User: The target is Streptococcus chorismate mutase.

Target sequence: MNLEQLRRELDFVDVQLVILLEKRMDLVNQIAAYKKREQIDVLNRKRETSILEMVSTNIQNTDYEKTILETFESIMTHSRLYQYQRLANDKD

Starting antibody Fv, numbered sequentially along each chain: VH: EVQLVESGGGLVQPGGSLRLSCAASGFNLSYRIIHWVRQAPGQGLEWVAYIFGFVGSTSYADSVKGRFTISADTSKNTAYLQMNSLRAEDTAVYYCARPGKASELLGRPRELEYWGQGTLVTVSS VL: DIQMTQSPSSLSASVGDRVTITCRASQSIDDELAWYQQKPGKAPKLLIYSTSSLQSGVPSRFSGSRSGTDFTLTISSLQPEDFATYYCQQYDLDNLRITFGQGTKVEIK

Modelled complex:
């Protein structure tokens, strides 16, 4: 497979990743609304540890462990920041 | 090949201290949760603690909380269980263990597929 | 923490018998249960994960099932090498803690 074909395959994968990230953010929004109603804290360190442990057990190629775990940590960090921002704006 | 090898067991007096090691090979210990599980002579299995090095997360069974400390050294690919204020009821074979990887099933429970051979700790006068 | 109540504590059976061991969870745990076999002087060996999935290399005479919070390990035709102690184990996905059943010693008559 030449470079142009590899780039087309990567573009397809990246579009799927965007679709999944949007779906994840939709769920994050629903969770944020639930946390607001039930007065539950945004940060749950035990839950985030559990998510990263689940990610680690689902990685097939161990060469990608560091990169994939760091990527998920970043996804969760930005989701948490989004939730904090949303709750702060709703305080008015 | 994934391997776990425990060491550092031995005879110690009540109130004493001992440090167990769990040397890992065939995987990077930082990216996997590691559990310690113990078994008193003639008794069942008891979960003791875990460490997930990537997150820096630890947890302990109530029976050892405040007395045992789990840690890891990524440069040596080794986890440690520091046991202080030892009691007779801490006498056991201590295993380290880690979950298997997901194979053909996504999101599967995290069962302990890999175990070391165990190291015996005896707390006696 | 979730409690796992395993029964019986011991049993005696003949080669060829059907053997059943039960674990009951104190609350719903979905399919988050494993079964281990342990022979004297050896580390536990994983037999069954996710309630009913056989680990690679485990004979098909071993099976697992669930009814509500009751989980069952079955050995359809007991063999001499099945003399061992069996443990169920739960893994709490929210806090990553592990709970074992008390164990069942299977003795061959």

Model: All structures and outcomes here come from computation, not from experiment.

User: I'm thinking about glycine in place of VH Leu105, which has no steady contact, and threonine in place of VH Arg110, which forms a salt bridge with target Glu53. Worth it?

Model: Probably, yes. A gain in binding is predicted, and both mutations enter the parent sequence. Neither new residue holds a target contact, but VH Pro109 now rests against target Met54, while VH Ala102 stops packing against target Asn58. The loop may settle differently, though neither mutation can be credited alone.

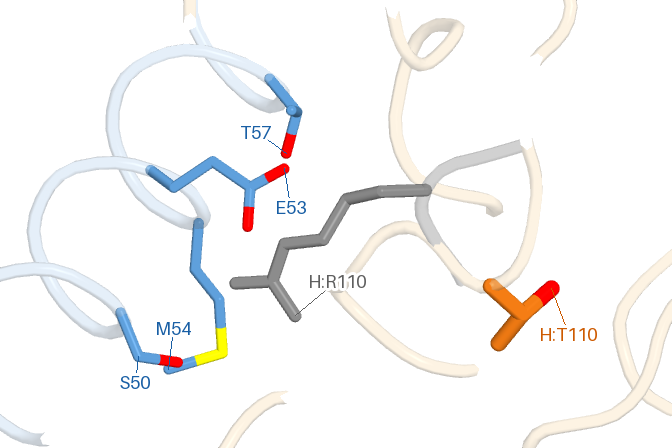
Threonine (orange) in place of VH Arg110 (gray), with target Ser50, Glu53, Met54 and Thr57 (blue). In every panel, a dashed line is a polar contact in that particular model; the text counts only contacts that most of the models share.

User: VL Leu93 hydrogen-bonds through its backbone to target Ser50, and VL Asp94 grazes target Lys46. Would valine and serine in their respective places hurt?

Model: No, likely no real effect, so the parent stays. Both contacts fade, while VH Lys101 meets target Asn58, perhaps compensating.

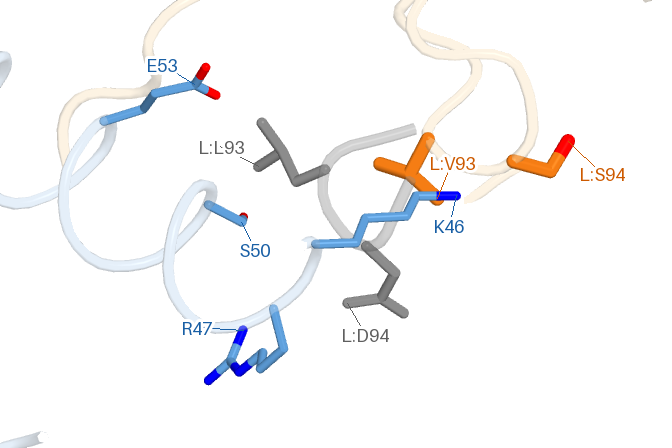
Valine and serine in place of VL Leu93 and Asp94, with target Lys46 and Ser50.

User: VL Tyr91 hydrogen-bonds to target Glu53, and VL Asn95 brushes target Lys46. Is arginine in place of Tyr91, with aspartate in place of Asn95, an improvement?

Model: No, it's predicted to be on par. The aspartate lies against target Lys46, possibly offsetting the lost hydrogen bond and lost packing between VH Pro109 and target Met54.

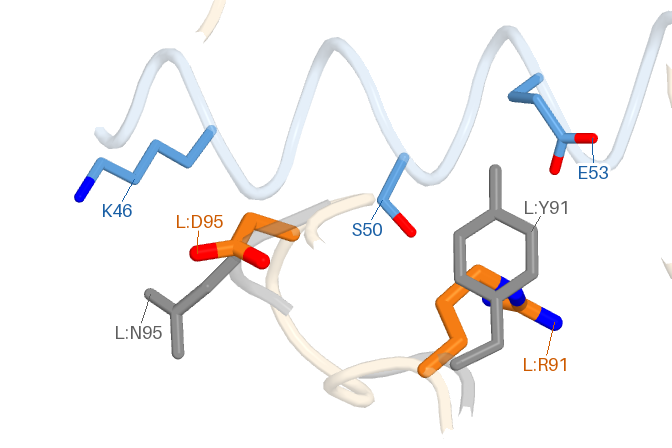
Arginine and aspartate in place of VL Tyr91 and Asn95, with target Lys46, Ser50 and Glu53.

User: How about glutamate in place of VL Asp94, near target Lys46, and lysine in place of VL Leu96, which covers target Thr49 and Ser50? Worth it?

Model: Not for binding; no change is expected. Both new side chains only skim the target, suggesting that the leucine's packing is not essential.

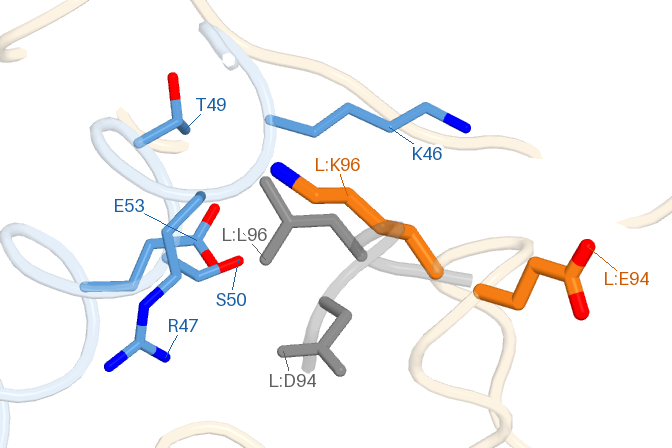
Glutamate and lysine in place of VL Asp94 and Leu96, with target Lys46, Thr49 and Ser50.

User: Would tyrosine in place of VH Arg32, which leans on target Ser56, hurt binding?

Model: No, no real effect is predicted. The tyrosine packs against and hydrogen-bonds to target Glu65, and VH Lys101 gains contacts with target Thr57, Ile59 and Glu65. These additions bring no evident benefit, so the parent stays.

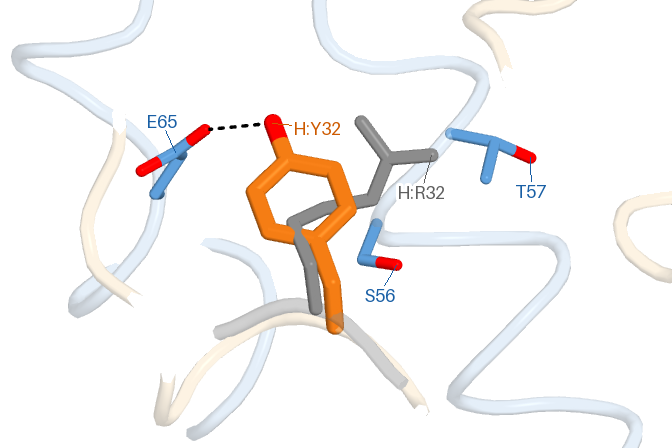
Tyrosine in place of VH Arg32, with target Ser56, Thr57 and Glu65.

User: VH Arg108 touches target Met54, and VH Pro109 sits against target Glu53, Met54 and Thr57. Is tryptophan in place of Arg108, with glycine in place of Pro109, an improvement?

Model: No, it's a predicted step backward. Tryptophan still reaches target Met54, but glycine hardly meets the surface. Losing proline's packing and rigidity may outweigh new contacts from VH Arg32 and Ala102, though the tryptophan could also contribute.

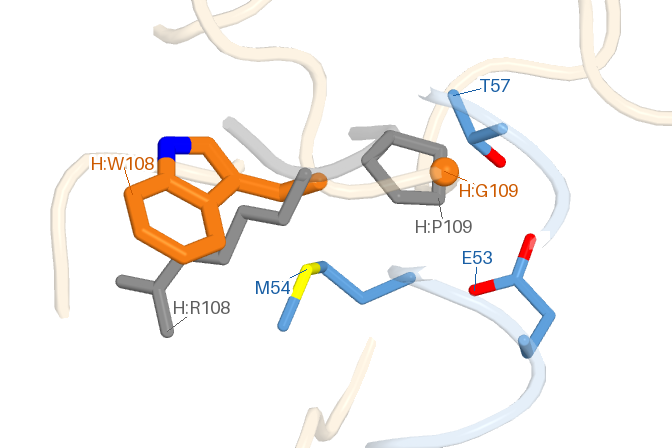
Tryptophan and glycine in place of VH Arg108 and Pro109, with target Glu53, Met54 and Thr57.

User: I'm considering leucine in place of VH Pro99, which just reaches target Glu53. Worth it?

Model: Probably, yes. Binding is predicted to rise, and the leucine joins the parent sequence. It packs against target Glu53, plausibly because its longer side chain fills space beside the glutamate. VH Arg108 also gains hydrogen bonds to target Ser50, while VH Pro109 leaves target Met54.

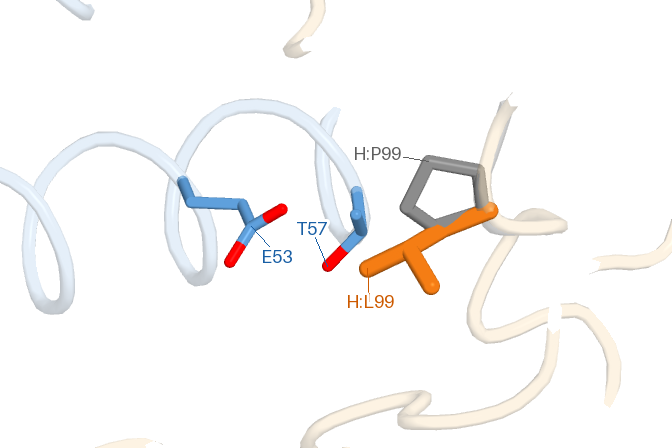
Leucine in place of VH Pro99, with target Glu53 and Thr57.

User: VH Phe54 lies across target Leu52, Leu69, Glu70 and Glu73, and VH Ser57 touches target Thr49. Would glutamate and lysine in their respective places hurt?

Model: Yes, they're predicted to hurt. The lysine keeps the Thr49 contact, but the glutamate puts negative charge beside target Glu70 and Glu73. Repulsion and lost aromatic packing are the likely costs.

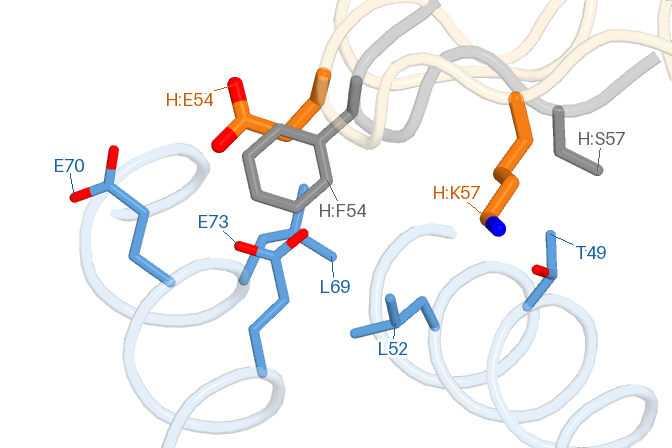
Glutamate and lysine in place of VH Phe54 and Ser57, with target Thr49, Glu70 and Glu73.

User: Is arginine in place of VH Lys101, which skims target Thr57, Ile59 and Gln60, an improvement over the parent sequence?

Model: No, predicted binding is on par. Arginine hydrogen-bonds to the backbone of target Ile59, but may simply replace a bond to water.

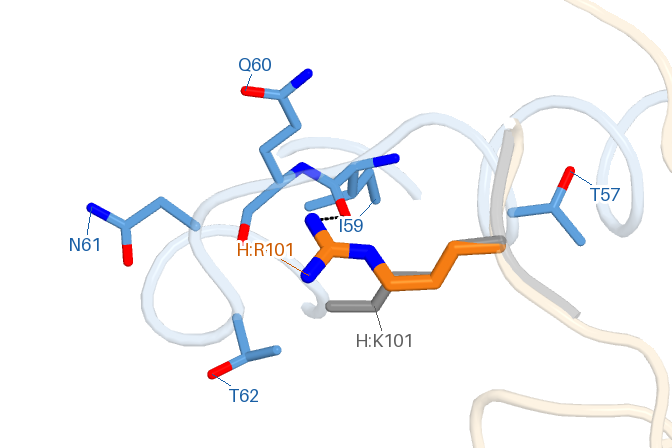
Arginine in place of VH Lys101, with target Thr57, Ile59 and Gln60.

User: VH Phe52 contacts target Thr49, Leu52 and Glu53, while VH Phe54 covers the patch around target Leu69. Is histidine in place of each worth it?

Model: Probably not; binding is predicted to fall. VH His52 keeps only target Thr49, and VH His54 trades its packing for a hydrogen bond to target Glu73. Nearby contacts shift too, with VH Arg108 releasing target Ser50. Smaller, polar rings probably cover the target's leucines less well.

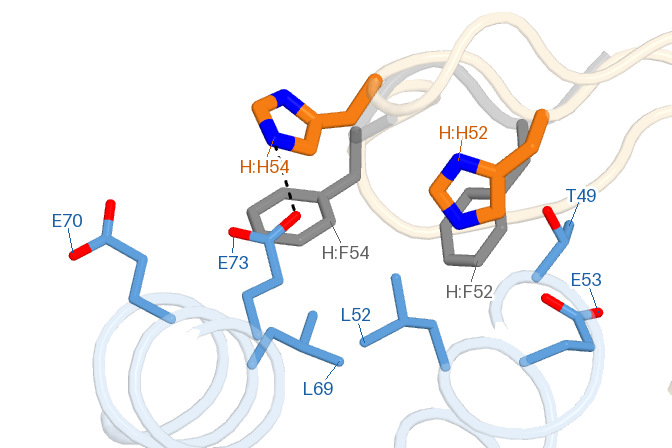
Histidines in place of VH Phe52 and Phe54, with target Thr49, Leu52, Leu69 and Glu73.

User: Would phenylalanine in place of VL Tyr91, which packs against and hydrogen-bonds to target Glu53, hurt?

Model: Yes, it's predicted to hurt. Without the hydroxyl, the ring loses contact, and VH Phe52 and Leu99 also come away from target Glu53. The hydroxyl may organize this cluster. Arginine was tolerated here without that bond, but alongside another mutation and before VH Leu99 arrived.

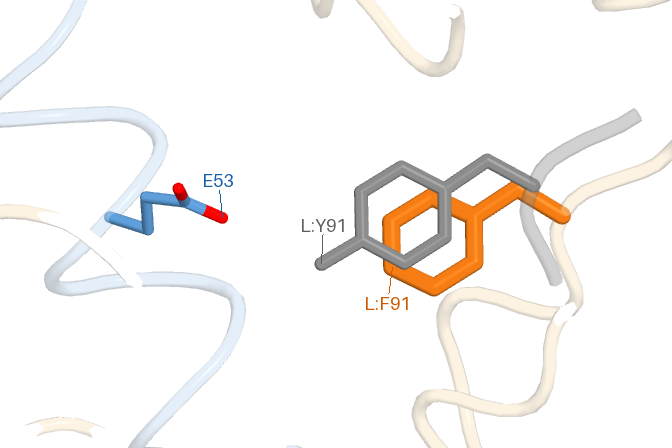
Phenylalanine in place of VL Tyr91, with target Glu53.

User: VH Gly53 has no steady contact, and the backbone of VL Leu93 bonds to target Ser50. Is alanine in place of Gly53, with valine in place of Leu93, an improvement?

Model: Yes, a predicted improvement, and both are carried forward. The alanine makes no lasting contact, the valine keeps the backbone bond, and VH Val55 takes over target Leu52 from VH Phe54. The contacts don't readily explain the gain. Alanine might stiffen its loop, but no round isolates it.

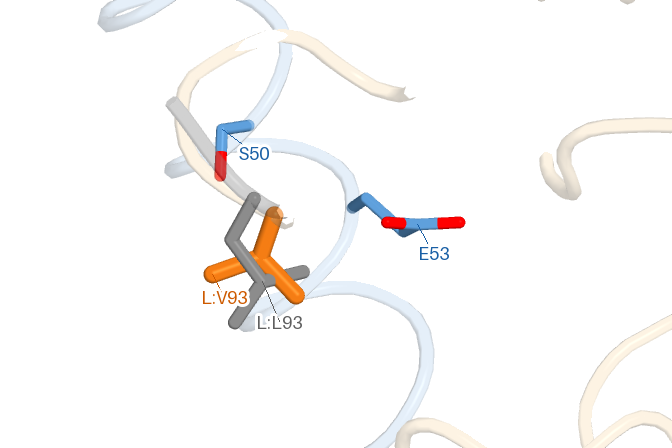
Valine in place of VL Leu93, with target Ser50 and Glu53.

User: VH Tyr31 rests on target Glu65, Lys66 and Leu69, and its backbone bonds to target Ser56. Is lysine in its place worth it?

Model: Probably not; weaker binding is expected. Lysine keeps the same partners, so the difference may lie in fit: a flexible chain probably covers them less effectively than a broad ring.

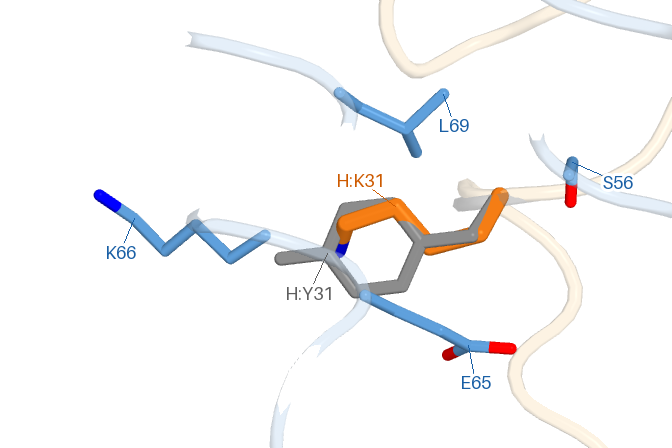
Lysine in place of VH Tyr31, with target Ser56, Glu65, Lys66 and Leu69.

User: VH Phe52 spans target Thr49, Leu52 and Glu53, and VH Ser57 now only brushes Thr49. Would leucine and threonine in their respective places hurt?

Model: Yes, a loss is predicted. Threonine gains a hydrogen bond to target Thr49, but leucine misses target Glu53. The ring's reach may matter more than the added bond.

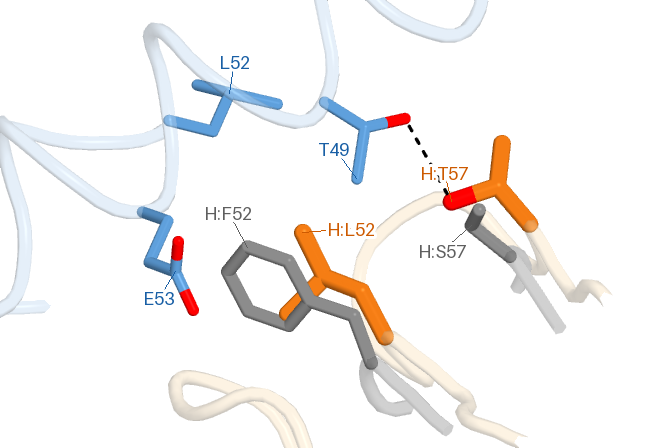
Leucine and threonine in place of VH Phe52 and Ser57, with target Thr49, Leu52 and Glu53.

User: Is asparagine in place of VL Asp31, which has no stable target contact, an improvement?

Model: No, it's modelled as on par. Asparagine also stays clear of the target, so this charge probably matters little.

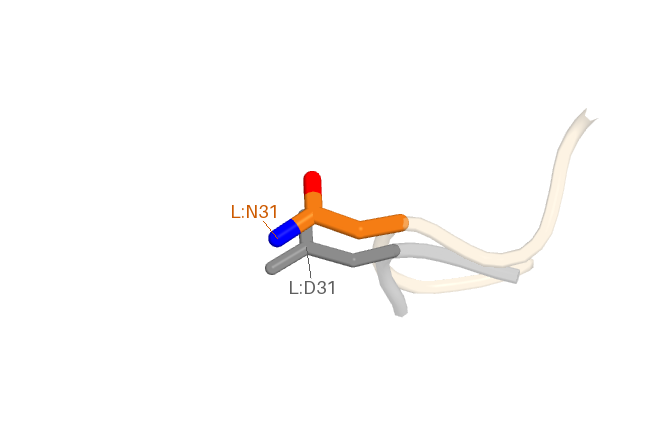
Asparagine in place of VL Asp31, with no target residue close enough to draw.

User: What about alanine in place of VH Gly107, whose backbone bonds to target Asn58? Worth it?

Model: Not for binding; no change is expected. The backbone bond survives, which may be enough even though VH Ala102 loses its packing against target Asn58.

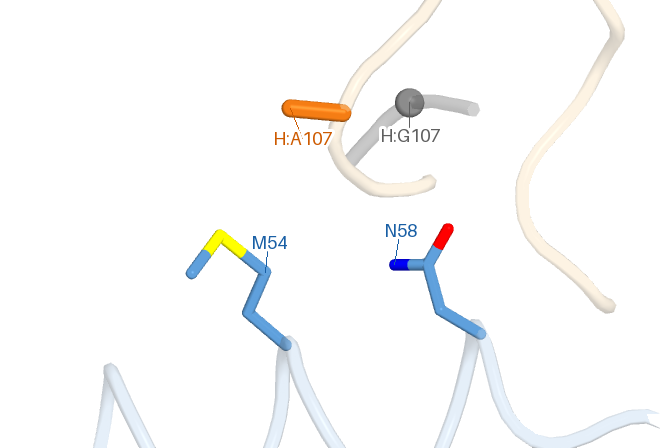
Alanine in place of VH Gly107, with target Met54 and Asn58.

User: Would glutamine in place of VH Tyr31, which contacts target Ser56, Glu65, Lys66 and Leu69, hurt?

Model: Yes, it's predicted to hurt a great deal. Glutamine still touches the last three but loses the backbone bond to target Ser56. As with lysine, the missing ring probably matters, and the lost bond may deepen the drop.

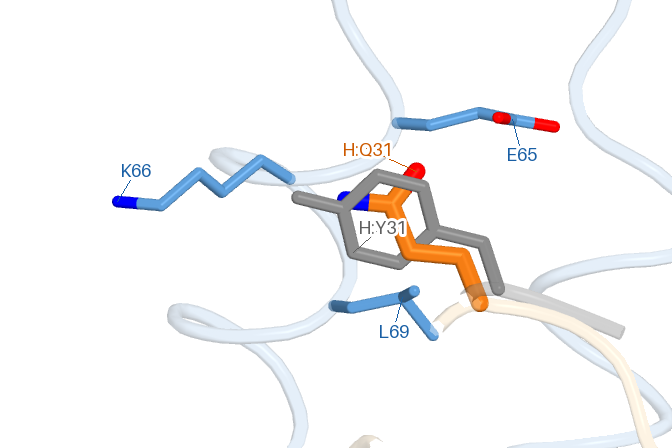
Glutamine in place of VH Tyr31, with target Glu65, Lys66 and Leu69.

User: VH Phe54 covers target Leu69, Glu70 and Glu73, and VH Leu106 grazes target Asn58. Is serine in place of Phe54, with tryptophan in place of Leu106, an improvement?

Model: No, it's a step backward in predicted binding. Serine scarcely reaches target Leu69 and Glu73, and tryptophan still only grazes Asn58. Losing the phenylalanine's packing is the likelier cause.

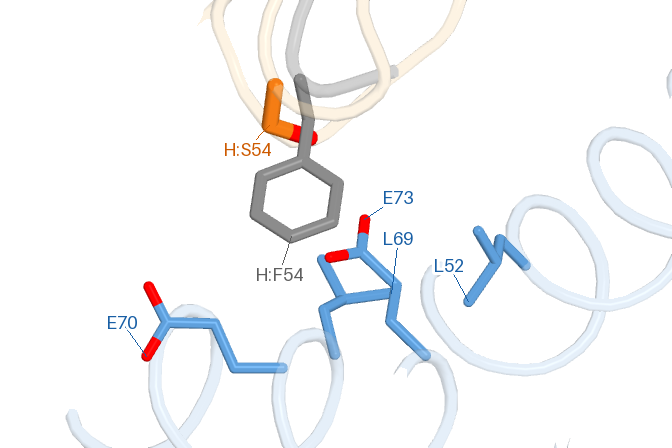
Serine in place of VH Phe54, with target Leu52, Leu69, Glu70 and Glu73.

User: Which design comes out best?

Model: The one carrying VH Ala53, Leu99, Gly105 and Thr110 with VL Val93. It is predicted to bind far better than the start, with moderate confidence in the modelled interface.

Final sequence: VH: EVQLVESGGGLVQPGGSLRLSCAASGFNLSYRIIHWVRQAPGQGLEWVAYIFAFVGSTSYADSVKGRFTISADTSKNTAYLQMNSLRAEDTAVYYCARLGKASEGLGRPTELEYWGQGTLVTVSS VL: DIQMTQSPSSLSASVGDRVTITCRASQSIDDELAWYQQKPGKAPKLLIYSTSSLQSGVPSRFSGSRSGTDFTLTISSLQPEDFATYYCQQYDVDNLRITFGQGTKVEIK

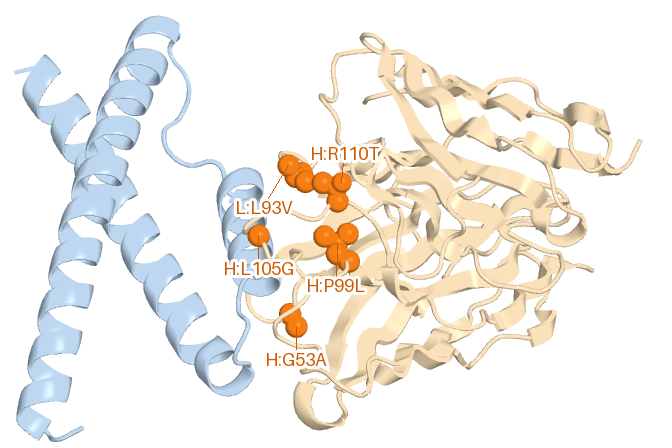
The final complex, with the target pale blue, the binder pale orange and changed side chains as orange spheres.

User: What does this target want from a binder?

Model: The predictions favor aromatic rings over the helical surface around target Leu52 and Leu69: tyrosine at VH 31 and phenylalanine at VH 52 and 54. The evidence is cleanest for VH Tyr31, since the phenylalanines change only in paired mutations. Around target Glu53, they favor leucine at VH 99 and the hydroxyl of VL Tyr91, while the salt bridge from VH Arg110 appears dispensable. VH Pro109 also looks worth keeping.

They disfavor smaller or more polar replacements for those three VH rings, and negative charge beside target Glu70 and Glu73. Extra hydrogen bonds alone do not reliably improve predicted binding.